The target is a putative 2',5' RNA ligase family protein from Acaryochloris.

Target sequence: MDRYFLALLPPEDIQEEVCCIQQKFAEQYQSCKALNSPPHITLQPPFDWPPDASTAHPPITALIQGLTAWAHSLQPWPVQLSGFNVFEPRVIYIHVQPTPALLALQTQLQHYCATVWDIRDTRLQSRSFIPHMTVAFRDLTRANFYASWPHFQDRPFEHHFIASCLTLLKHNGQRWETFSQAIFGA

Starting nanobody, numbered sequentially rather than by an antibody scheme: QLQLQESGPGLVKPSETLSLTCTVSGGSISDLIYVWSWIRQPPGKGLEWIGHIAFRGITKYNPSLKNRVTISVDTSKNQFSLKLSSVTAADTAVYYCAREDVFKMEYDSRGQGTLVTVSS

Predicted structure:
């Protein structure tokens, strides 16, 4: 089974800054898993897709075609990144402003994935979407969470960028790579 | 203009199979952002979702009708169909086919409906 997820990616300059923060977590707190993907805002959590050899399941290009058609009806909008927050006790992230446009995008995308592609919801507690850009998770120990968080709690991080495409990422066995992008309308 | 038109017998005997076809014109049944649904309204009751079919042939059915419902697509004729087996008088309803815009999460087009009566 191939693995994919759908996200918004910030522009390269913001990605570089976030990667520097993620690298500090790897070096100082032995939390490396955030480096296995480019910095991103997850819209649809990871899902499985049969390889193209399966005749019982459409190829991934059918999903890409549907996303591309939908993306043409969307307009670019500003995304605001502001400071740091946590999902206690294992995740430290950059706060993403939950604007109406972002919330609607996520809702519509998840509905499409579920209805057309039978992609299951992956979380029992996913009753609400909290947009975020992770800097440390999964391999961040409880001890290192509490050791590191005071250094980030009041640390300034202020950026904005124009969301202009959806990114489909594919797992290569070691890390997540950009596989396809669906560009928003002008 | 997208148009949906239901066709099929208006009278079906108990225990037989109700069979309806929806003909789509002014649009393509293979469009990847839509699902194609059957809904019905029994006399004096609200609308009941029967099921839908997506372009890739994936179906979902109302659990209360599970095992009696088959929805299929014929892309060469731009049609999709409903079969409801082992019908009873409770299956008497106005049946509609509909297109749902999956991203907007609403039906954006619906047929006029066809009354199907289950009677001896």
């Amino acid at each position: 089974m191939d693995r994919y997820f759908l996200a918004l990616l910030p522009p390269e300059d913001i990605q570089e800054e976030v990667c520097c923060i993620q690298q500090k977590f790897a070096e100082q707190y032995q939390s490396c898993k955030a480096l296995n993907s480019p910095p991103h805002i997850t819209l649809q959590p990871p899902f499985d897709w049969p390889p193209d050899a399966s005749t019982a399941h459409p190829p991934i290009t059918a999903l890409i075609q549907g996303l591309t058609a939908w993306a043409h009806s969307l307009q670019p909008w500003p995304v605001q990144l502001s400071g740091f927050n946590v999902f206690e006790p294992r995740v430290i992230y950059i706060h993403v402003q939950p604007t109406p446009a972002l919330l609607a995008l996520q809702t519509q995308l998840q509905h499409y994935c579920a209805t057309v592609w039978d992609i299951r919801d992956t979380r029992l507690q996913s009753r609400s979407f909290i947009p975020h850009m992770t800097v440390a998770f999964r391999d961040l120990t409880r001890a290192n969470f509490y050791a590191s968080w005071p250094h980030f709690q009041d640390r300034p991080f202020e950026h904005h960028f124009i969301a202009s495409c959806l990114t489909l990422l594919k797992h290569n066995g070691q890390r997540w790579e950009t596989f396809s992008q669906a560009i928003f309308g002008a | 203009q997208l148009q949906l038109q239901e066709s099929g017998p208006g009278l079906v005997k108990p225990s037989e199979t109700l069979s309806l076809t929806c003909t789509v014109s002014g649009g393509s049944i293979s469009d990847l952002i839509y699902v194609w649904s059957w809904i019905r309204q029994p006399p004096g009751k609200g609308l009941e979702w029967i099921g839908h079919i997506a372009f890739r042939g994936i179906t979902k059915y109302n659990p209360s009708l599970k095992n009696r419902v088959t929805i299929s697509v014929d892309t060469s004729k731009n049609q999709f169909s409903l079969k409801l087996s082992s019908v009873t008088a409770a299956d008497t309803a106005v049946y509609y086919c509909a297109r749902e815009d999956v991203f907007k999460m609403e039906y954006d087009s619906r047929g006029q409906g066809t009354l199907v009566t289950v009677s001896s």

All structures and binding effects here are computed, not measured, and may be mistaken.

If we change the binder's lysine 60 to phenylalanine, does it hold the target any differently from the starting design, our first baseline?

Prediction: Yes, it holds less well. Lys60, in CDR2, only grazes the target's Ala114. The variant cannot be placed reliably on the target, so its contacts offer no explanation. The baseline stays.

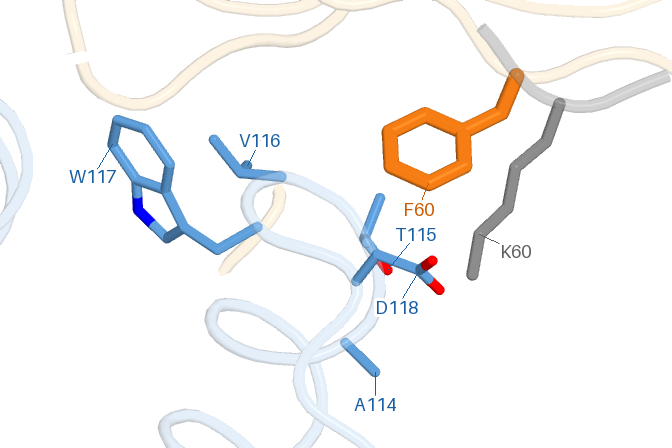
Lysine 60 to phenylalanine near target residues Ala114 to Asp118, with the old side chain gray, the new one orange and the target blue. The close-ups each come from a single predicted structure, whose polar contacts are dashed; a bond that most other predictions lack is treated as absent in the text.

With arginine 56 to tryptophan and phenylalanine 103 to methionine, does the variant bind less or more avidly than the baseline?

Prediction: More avidly. In CDR2, Arg56 rests against the target's His57, Pro58 and Trp117, whereas Trp56 only skims Ala62, Gln65 and Trp117. In CDR3, Phe103 meets the target's Trp70, Gln108 and Tyr112; the flexible Met103 keeps Trp70, reaches Ser73 and Leu74, and makes a backbone hydrogen bond to Gln108. Elsewhere, the binder's Ile33, His52 and Ile58 gain contacts, while its Val102 loses the target's His111. The whole binder may sit better, though neither edit can take sole credit. Both enter the baseline.

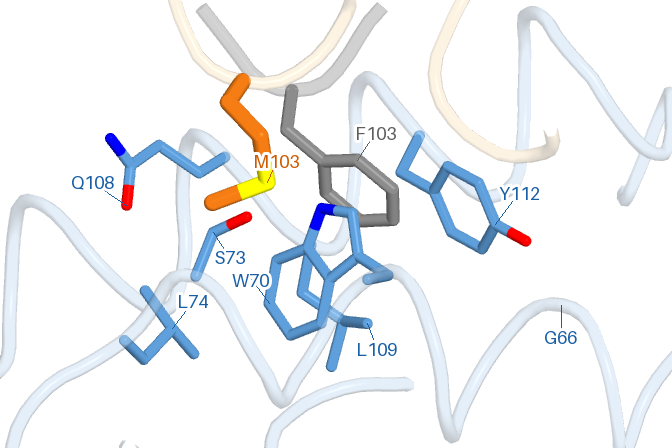
Phenylalanine 103 to methionine among the target's Trp70, Ser73, Leu74, Gln108 and Tyr112.

Does methionine 103 to glutamate leave binding unchanged?

Prediction: No, binding goes down. Glu103 forms a hydrogen bond to the target's Ser73 but gives up the packing against Trp70 and Leu74 and the bond to Gln108. The binder's His52 also loses its bond to the target's Thr115. A carboxylate probably suits this largely nonpolar patch poorly, and Met103 stays.

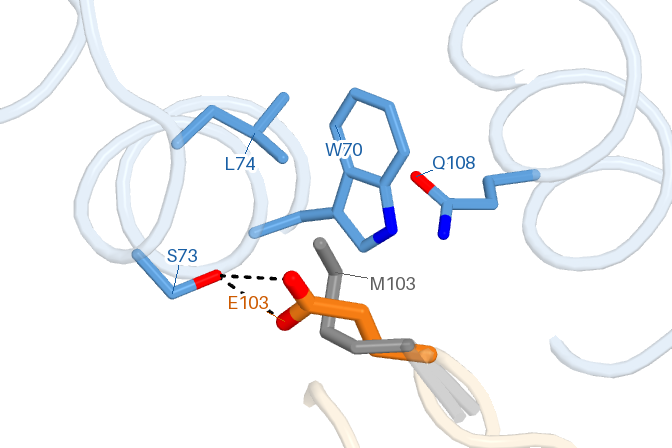
Methionine 103 to glutamate beside the target's Trp70, Ser73, Leu74 and Gln108.

Could alanine 54 to tyrosine, with isoleucine 58 to phenylalanine, cost the binder some of its grip?

Prediction: Yes, the grip loosens greatly. Both original CDR2 residues lie against the target's Val116. Ile58 also bonds to it backbone to backbone and touches the target's Pro58, Trp117 and Asp118. The variant has no dependable placement; the rings may crowd this close approach, but their effects cannot be separated. Neither is kept.

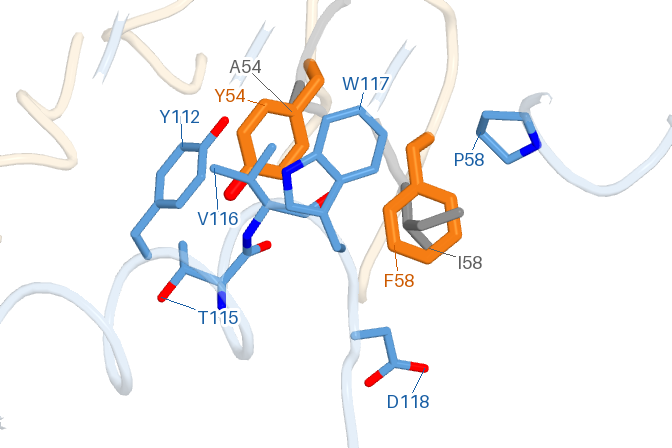
Alanine 54 to tyrosine and isoleucine 58 to phenylalanine, overlaid on the baseline's pose near the target's Pro58, Val116 and Trp117.

If we swap in tryptophan 56 to arginine and glycine 57 to serine, does the binder hold on any differently?

Prediction: Yes, its hold weakens. Trp56 touches the target lightly, and neighboring Gly57 brushes the target's Pro58, Val116 and Trp117. Neither replacement makes a lasting contact, and new packing between the binder's Phe55 and the target's Trp117 apparently fails to compensate. Both edits are dropped.

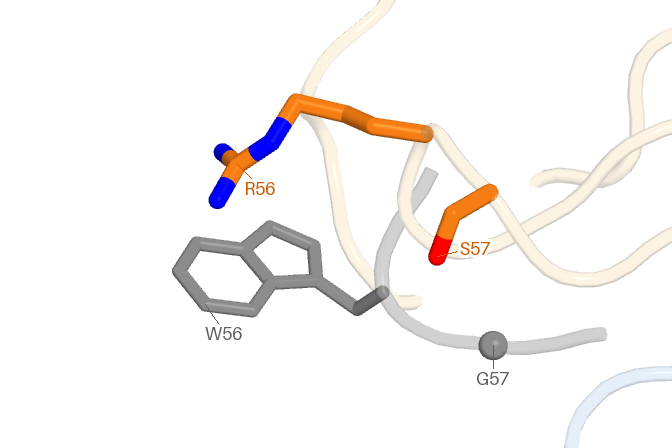
Tryptophan 56 to arginine and glycine 57 to serine, with the baseline binder overlaid on the variant's pose.

Does the variant carrying valine 35 to lysine and glycine 57 to lysine bind less or more avidly than the baseline?

Prediction: Far less avidly. Val35, in CDR1, sits against the target's Thr115, and Gly57 lies beside nonpolar target side chains. No trustworthy complex emerges. Burying long, charged lysines at these sites is probably costly, though either edit could be responsible. The baseline stands.

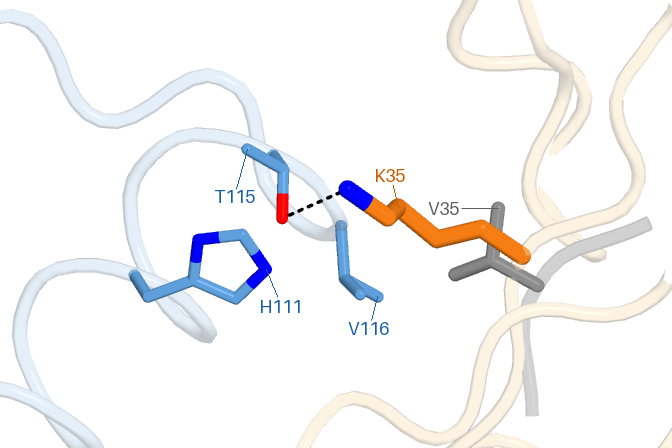
Valine 35 to lysine near the target's His111, Thr115 and Val116.

Do methionine 103 to tyrosine and methionine 105 to histidine leave binding unchanged?

Prediction: No, binding drops sharply. These CDR3 methionines cover the target's Trp70, Ser73 and Leu74, and its Thr107 and His111, respectively. The variant's position on the target is uncertain. Rigid, more polar rings may follow this surface less well than pliable chains, and both methionines remain.

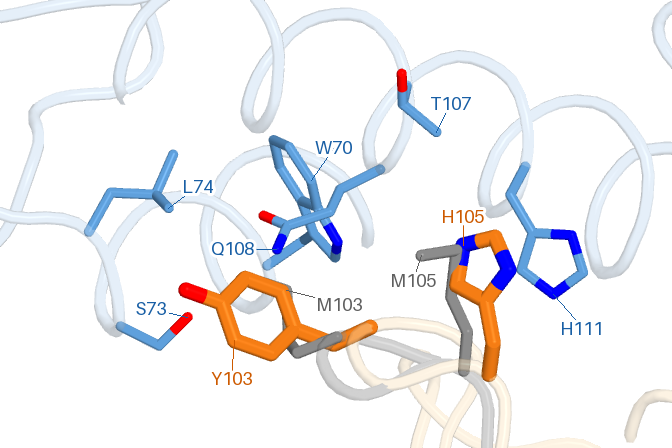
Methionine 103 to tyrosine and methionine 105 to histidine beside the target's Trp70, Leu74, Thr107 and His111.

Could alanine 54 to glutamate cost the binder some grip?

Prediction: Yes, a great deal. The methyl group of Ala54 meets the target's Val116, whereas the variant finds no convincing fit. Glutamate likely brings too much bulk or charge against that hydrophobic side chain. Ala54 is retained.

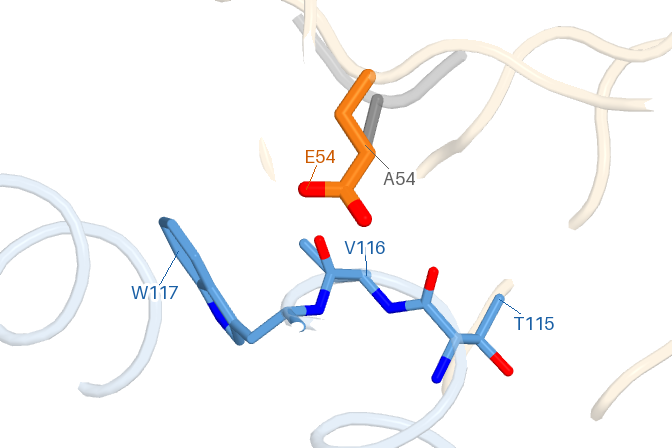
Alanine 54 to glutamate, overlaid on the baseline's pose beside the target's Thr115, Val116 and Trp117.

If we change glycine 57 to leucine, does the binder hold the target any differently?

Prediction: Yes, it holds less firmly. Leu57 does not maintain glycine's light contacts. The binder's Trp56 settles onto the target's Trp117, but Lys60 loses a salt bridge to the target's Asp118. Serine and lysine here also appear in poorer variants, so the loop may need glycine's small size or backbone freedom. Gly57 stays.

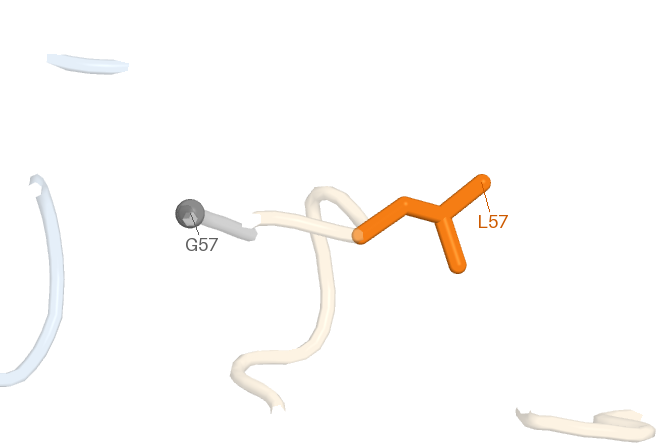
Glycine 57 to leucine, with the baseline binder overlaid on the variant's pose.

With lysine 60 to phenylalanine and valine 102 to glycine, is binding less or more avid than in the baseline?

Prediction: Less avid. In this baseline, Lys60 pairs with the target's Asp118 and bonds to the backbone of Ala114. Phe60 leans on the target's Thr115 and Asp118 but can make neither polar interaction. Gly102 trades valine's packing against the target's Tyr112 for a hydrogen bond between backbones. Other contacts come and go, and the lost charge pairing and packing plausibly outweigh the gains. Neither edit is kept.

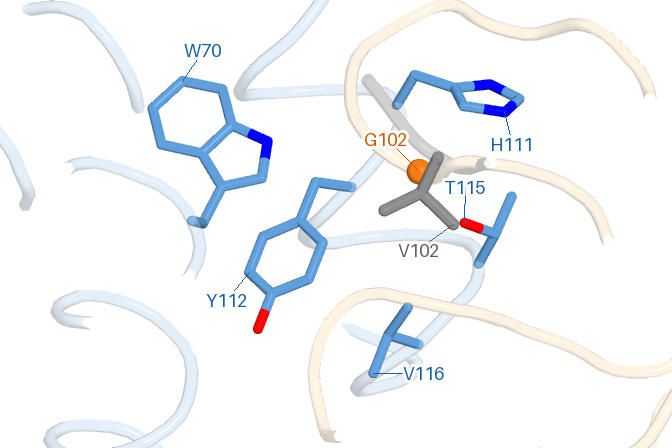
Valine 102 to glycine near the target's His111, Tyr112, Thr115 and Val116.

Does alanine 54 to lysine leave binding unchanged?

Prediction: No, binding falls steeply. Alanine's fit against the target's Val116 gives way to a complex that cannot be modelled reliably. Since both charges fare badly here, the trouble is probably size or charge burial, whatever the sign. The baseline is unchanged.

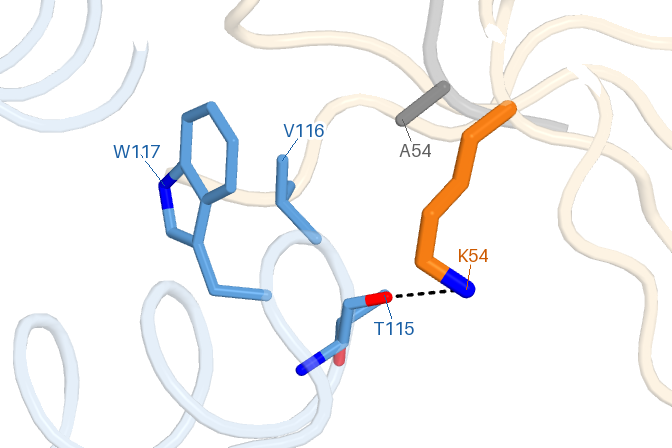
Alanine 54 to lysine beside the target's Thr115, Val116 and Trp117.

Could isoleucine 33 to aspartate loosen the binder's grip?

Prediction: Yes, severely. Ile33, in CDR1, covers Ala69 and Trp70 on a target helix, and the variant has no clear binding arrangement. Aspartate would remove hydrophobic surface and have to shed water with no positive partner in either residue. Ile33 stays.

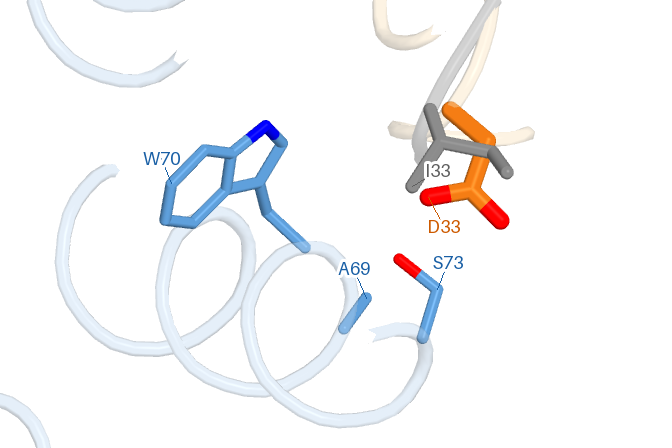
Isoleucine 33 to aspartate near the target's Ala69, Trp70 and Ser73.

If we swap in leucine 32 to tyrosine and alanine 54 to proline, does the binder hold on any differently?

Prediction: Yes, it holds on better. In CDR1, Leu32 reaches only the target's Ala69, while Tyr32 spreads across Gln65, Gly66 and Ala69, where glycine likely leaves room for a ring. Pro54, compact and nonpolar like alanine, preserves the contact with the target's Val116. The binder's Ile58 gains the target's His57, although Ile33 and Lys60 each lose a contact. Broader helix coverage or a stiffer CDR2 could explain the gain. Both edits join the baseline.

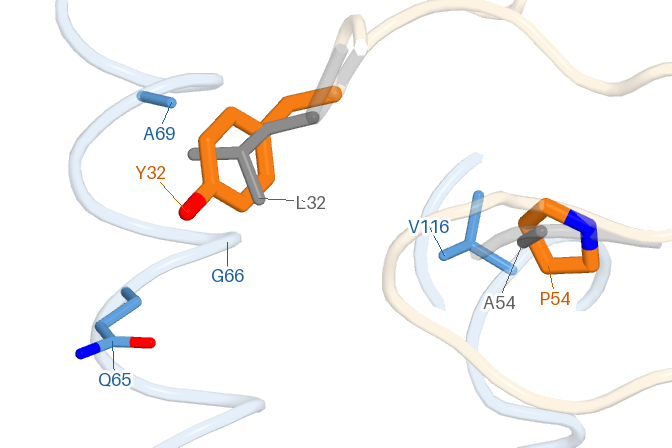
Leucine 32 to tyrosine and alanine 54 to proline with the target's Gln65, Gly66, Ala69 and Val116.

Does the variant with isoleucine 58 to tryptophan and glutamate 100 to serine bind less or more avidly?

Prediction: Much less avidly. Ile58 nestles among the target's His57, Pro58, Trp117 and Asp118, and Glu100, in CDR3, forms a hydrogen bond to the target's His111. The variant cannot be positioned with confidence. Tryptophan may be too large, serine too short, or both. The edits are discarded.

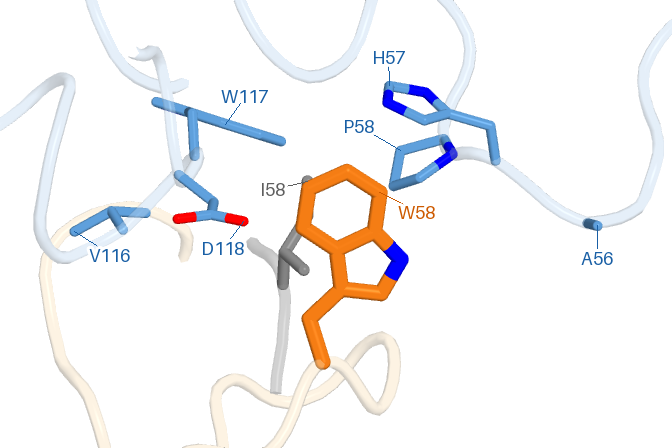
Isoleucine 58 to tryptophan among the target's His57, Pro58, Trp117 and Asp118.

Does tryptophan 56 to isoleucine leave binding unchanged?

Prediction: No, binding goes up. Despite its size, Trp56 merely brushes the target's Gln65, Val116 and Trp117. Ile56 packs against that Trp117, and the binder's Lys60 regains its bond to the backbone of the target's Ala114. A smaller, branched hydrophobic side chain seems to fit more closely, and it is carried forward.

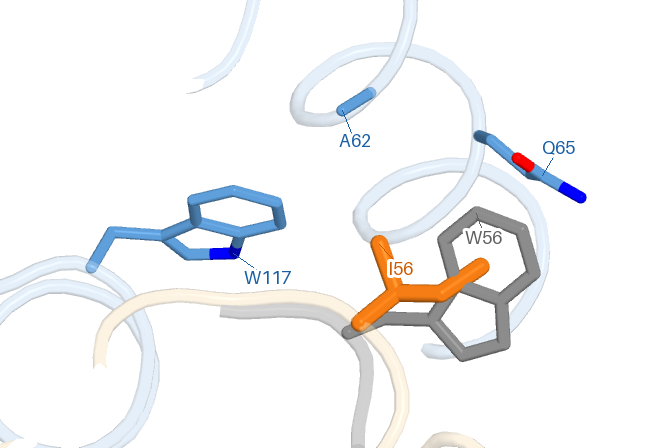
Tryptophan 56 to isoleucine near the target's Ala62, Gln65 and Trp117.

Could histidine 52 to tyrosine cost the binder some of its grip?

Prediction: Yes, the grip loosens. At this CDR2 position, both residues touch the target's Thr115 and form a hydrogen bond to its backbone, so the contacts do not account for the difference. His52 stays.

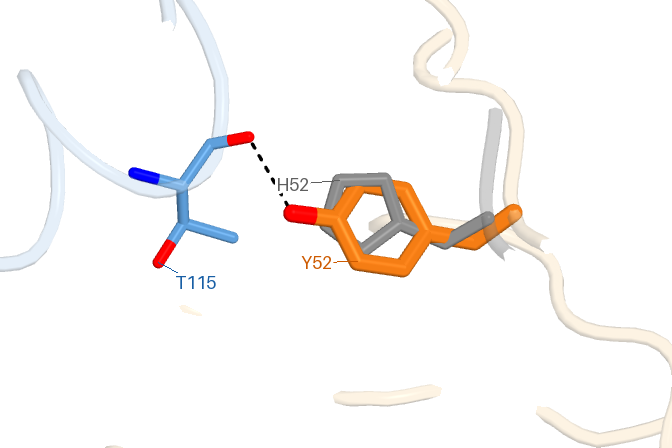
Histidine 52 to tyrosine beside the target's Thr115.

If we change glutamate 100 to tyrosine, does the binder hold the target any differently?

Prediction: Yes, it holds more tightly. Glu100 offers only a hydrogen bond to the target's His111. Tyr100 keeps such a bond and also lies against the target's His111 and Thr115. The ring probably helps by adding packing without sacrificing the polar contact. The edit enters the baseline.

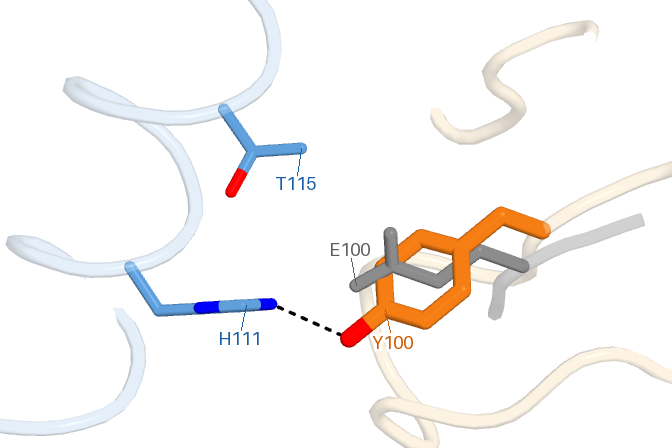
Glutamate 100 to tyrosine beside the target's His111 and Thr115.

With tyrosine 32 to isoleucine and isoleucine 56 to tyrosine, does the variant bind less or more avidly than the baseline?

Prediction: Less avidly. Tyr32 now spans the target's Gln65, Gly66, Ala69 and Trp117, with hydrogen bonds to Gln65 and, through its backbone, Tyr112. Ile32 touches only the target's Ala69 and Trp70. Tyr56 keeps the target's Trp117 but loses Pro58. The binder's Ile58 gains contacts while its Val102 and Met103 lose some, suggesting that the changes spread to CDR3. Neither edit is kept.

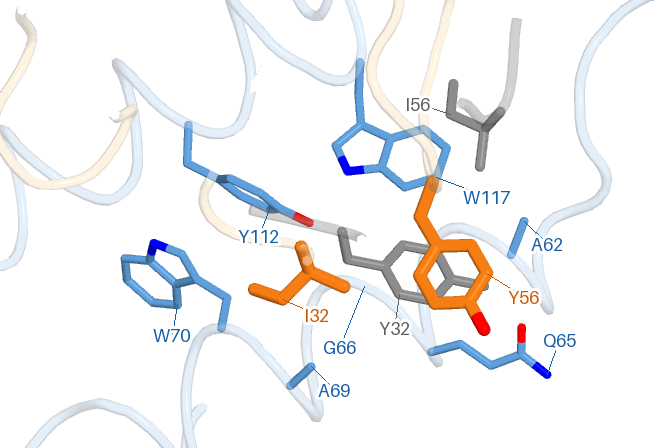
Tyrosine 32 to isoleucine and isoleucine 56 to tyrosine near the target's Gln65, Ala69, Trp70 and Trp117.

The best design overall, predicted to bind far better than the start, carries leucine 32 to tyrosine, alanine 54 to proline, arginine 56 to isoleucine, glutamate 100 to tyrosine and phenylalanine 103 to methionine. Its interface is modelled with confidence.

Final sequence: QLQLQESGPGLVKPSETLSLTCTVSGGSISDYIYVWSWIRQPPGKGLEWIGHIPFIGITKYNPSLKNRVTISVDTSKNQFSLKLSSVTAADTAVYYCARYDVMKMEYDSRGQGTLVTVSS

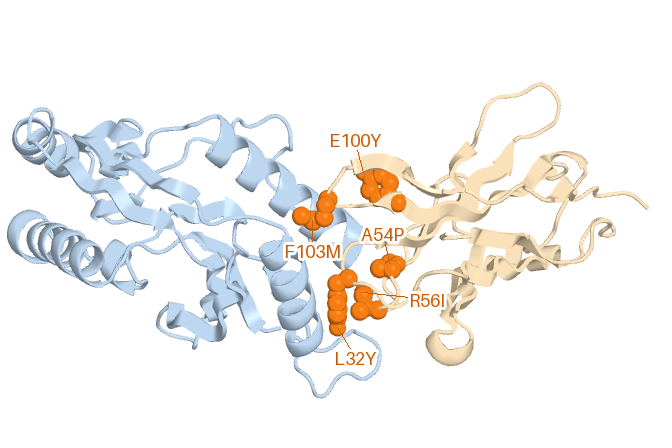
The whole final complex, with the target pale blue, the binder pale orange and the side chains that differ from the start as orange spheres.

The predictions favor a binder that covers two target helices and their neighboring loops with closely fitting, mostly nonpolar side chains. Tyrosines at binder positions 32 and 100 combine packing with hydrogen bonds to the target's Gln65 and His111. In CDR2, they favor a compact residue at 54 against the target's Val116, isoleucines at 56 and 58 against its Pro58 and Trp117, glycine between them, and histidine at 52 by its Thr115. In CDR3, they favor valine at 102 against the target's Tyr112 and flexible methionines at 103 and 105, reaching its Trp70 and His111.

The predictions disfavor charge at binder positions 33, 54 and 103, a side chain at 57, tyrosine at 52 and phenylalanine in place of Lys60. Less certainly, because those edits come in pairs, they also argue against lysine at 35 and aromatic rings at 58, 103 and 105.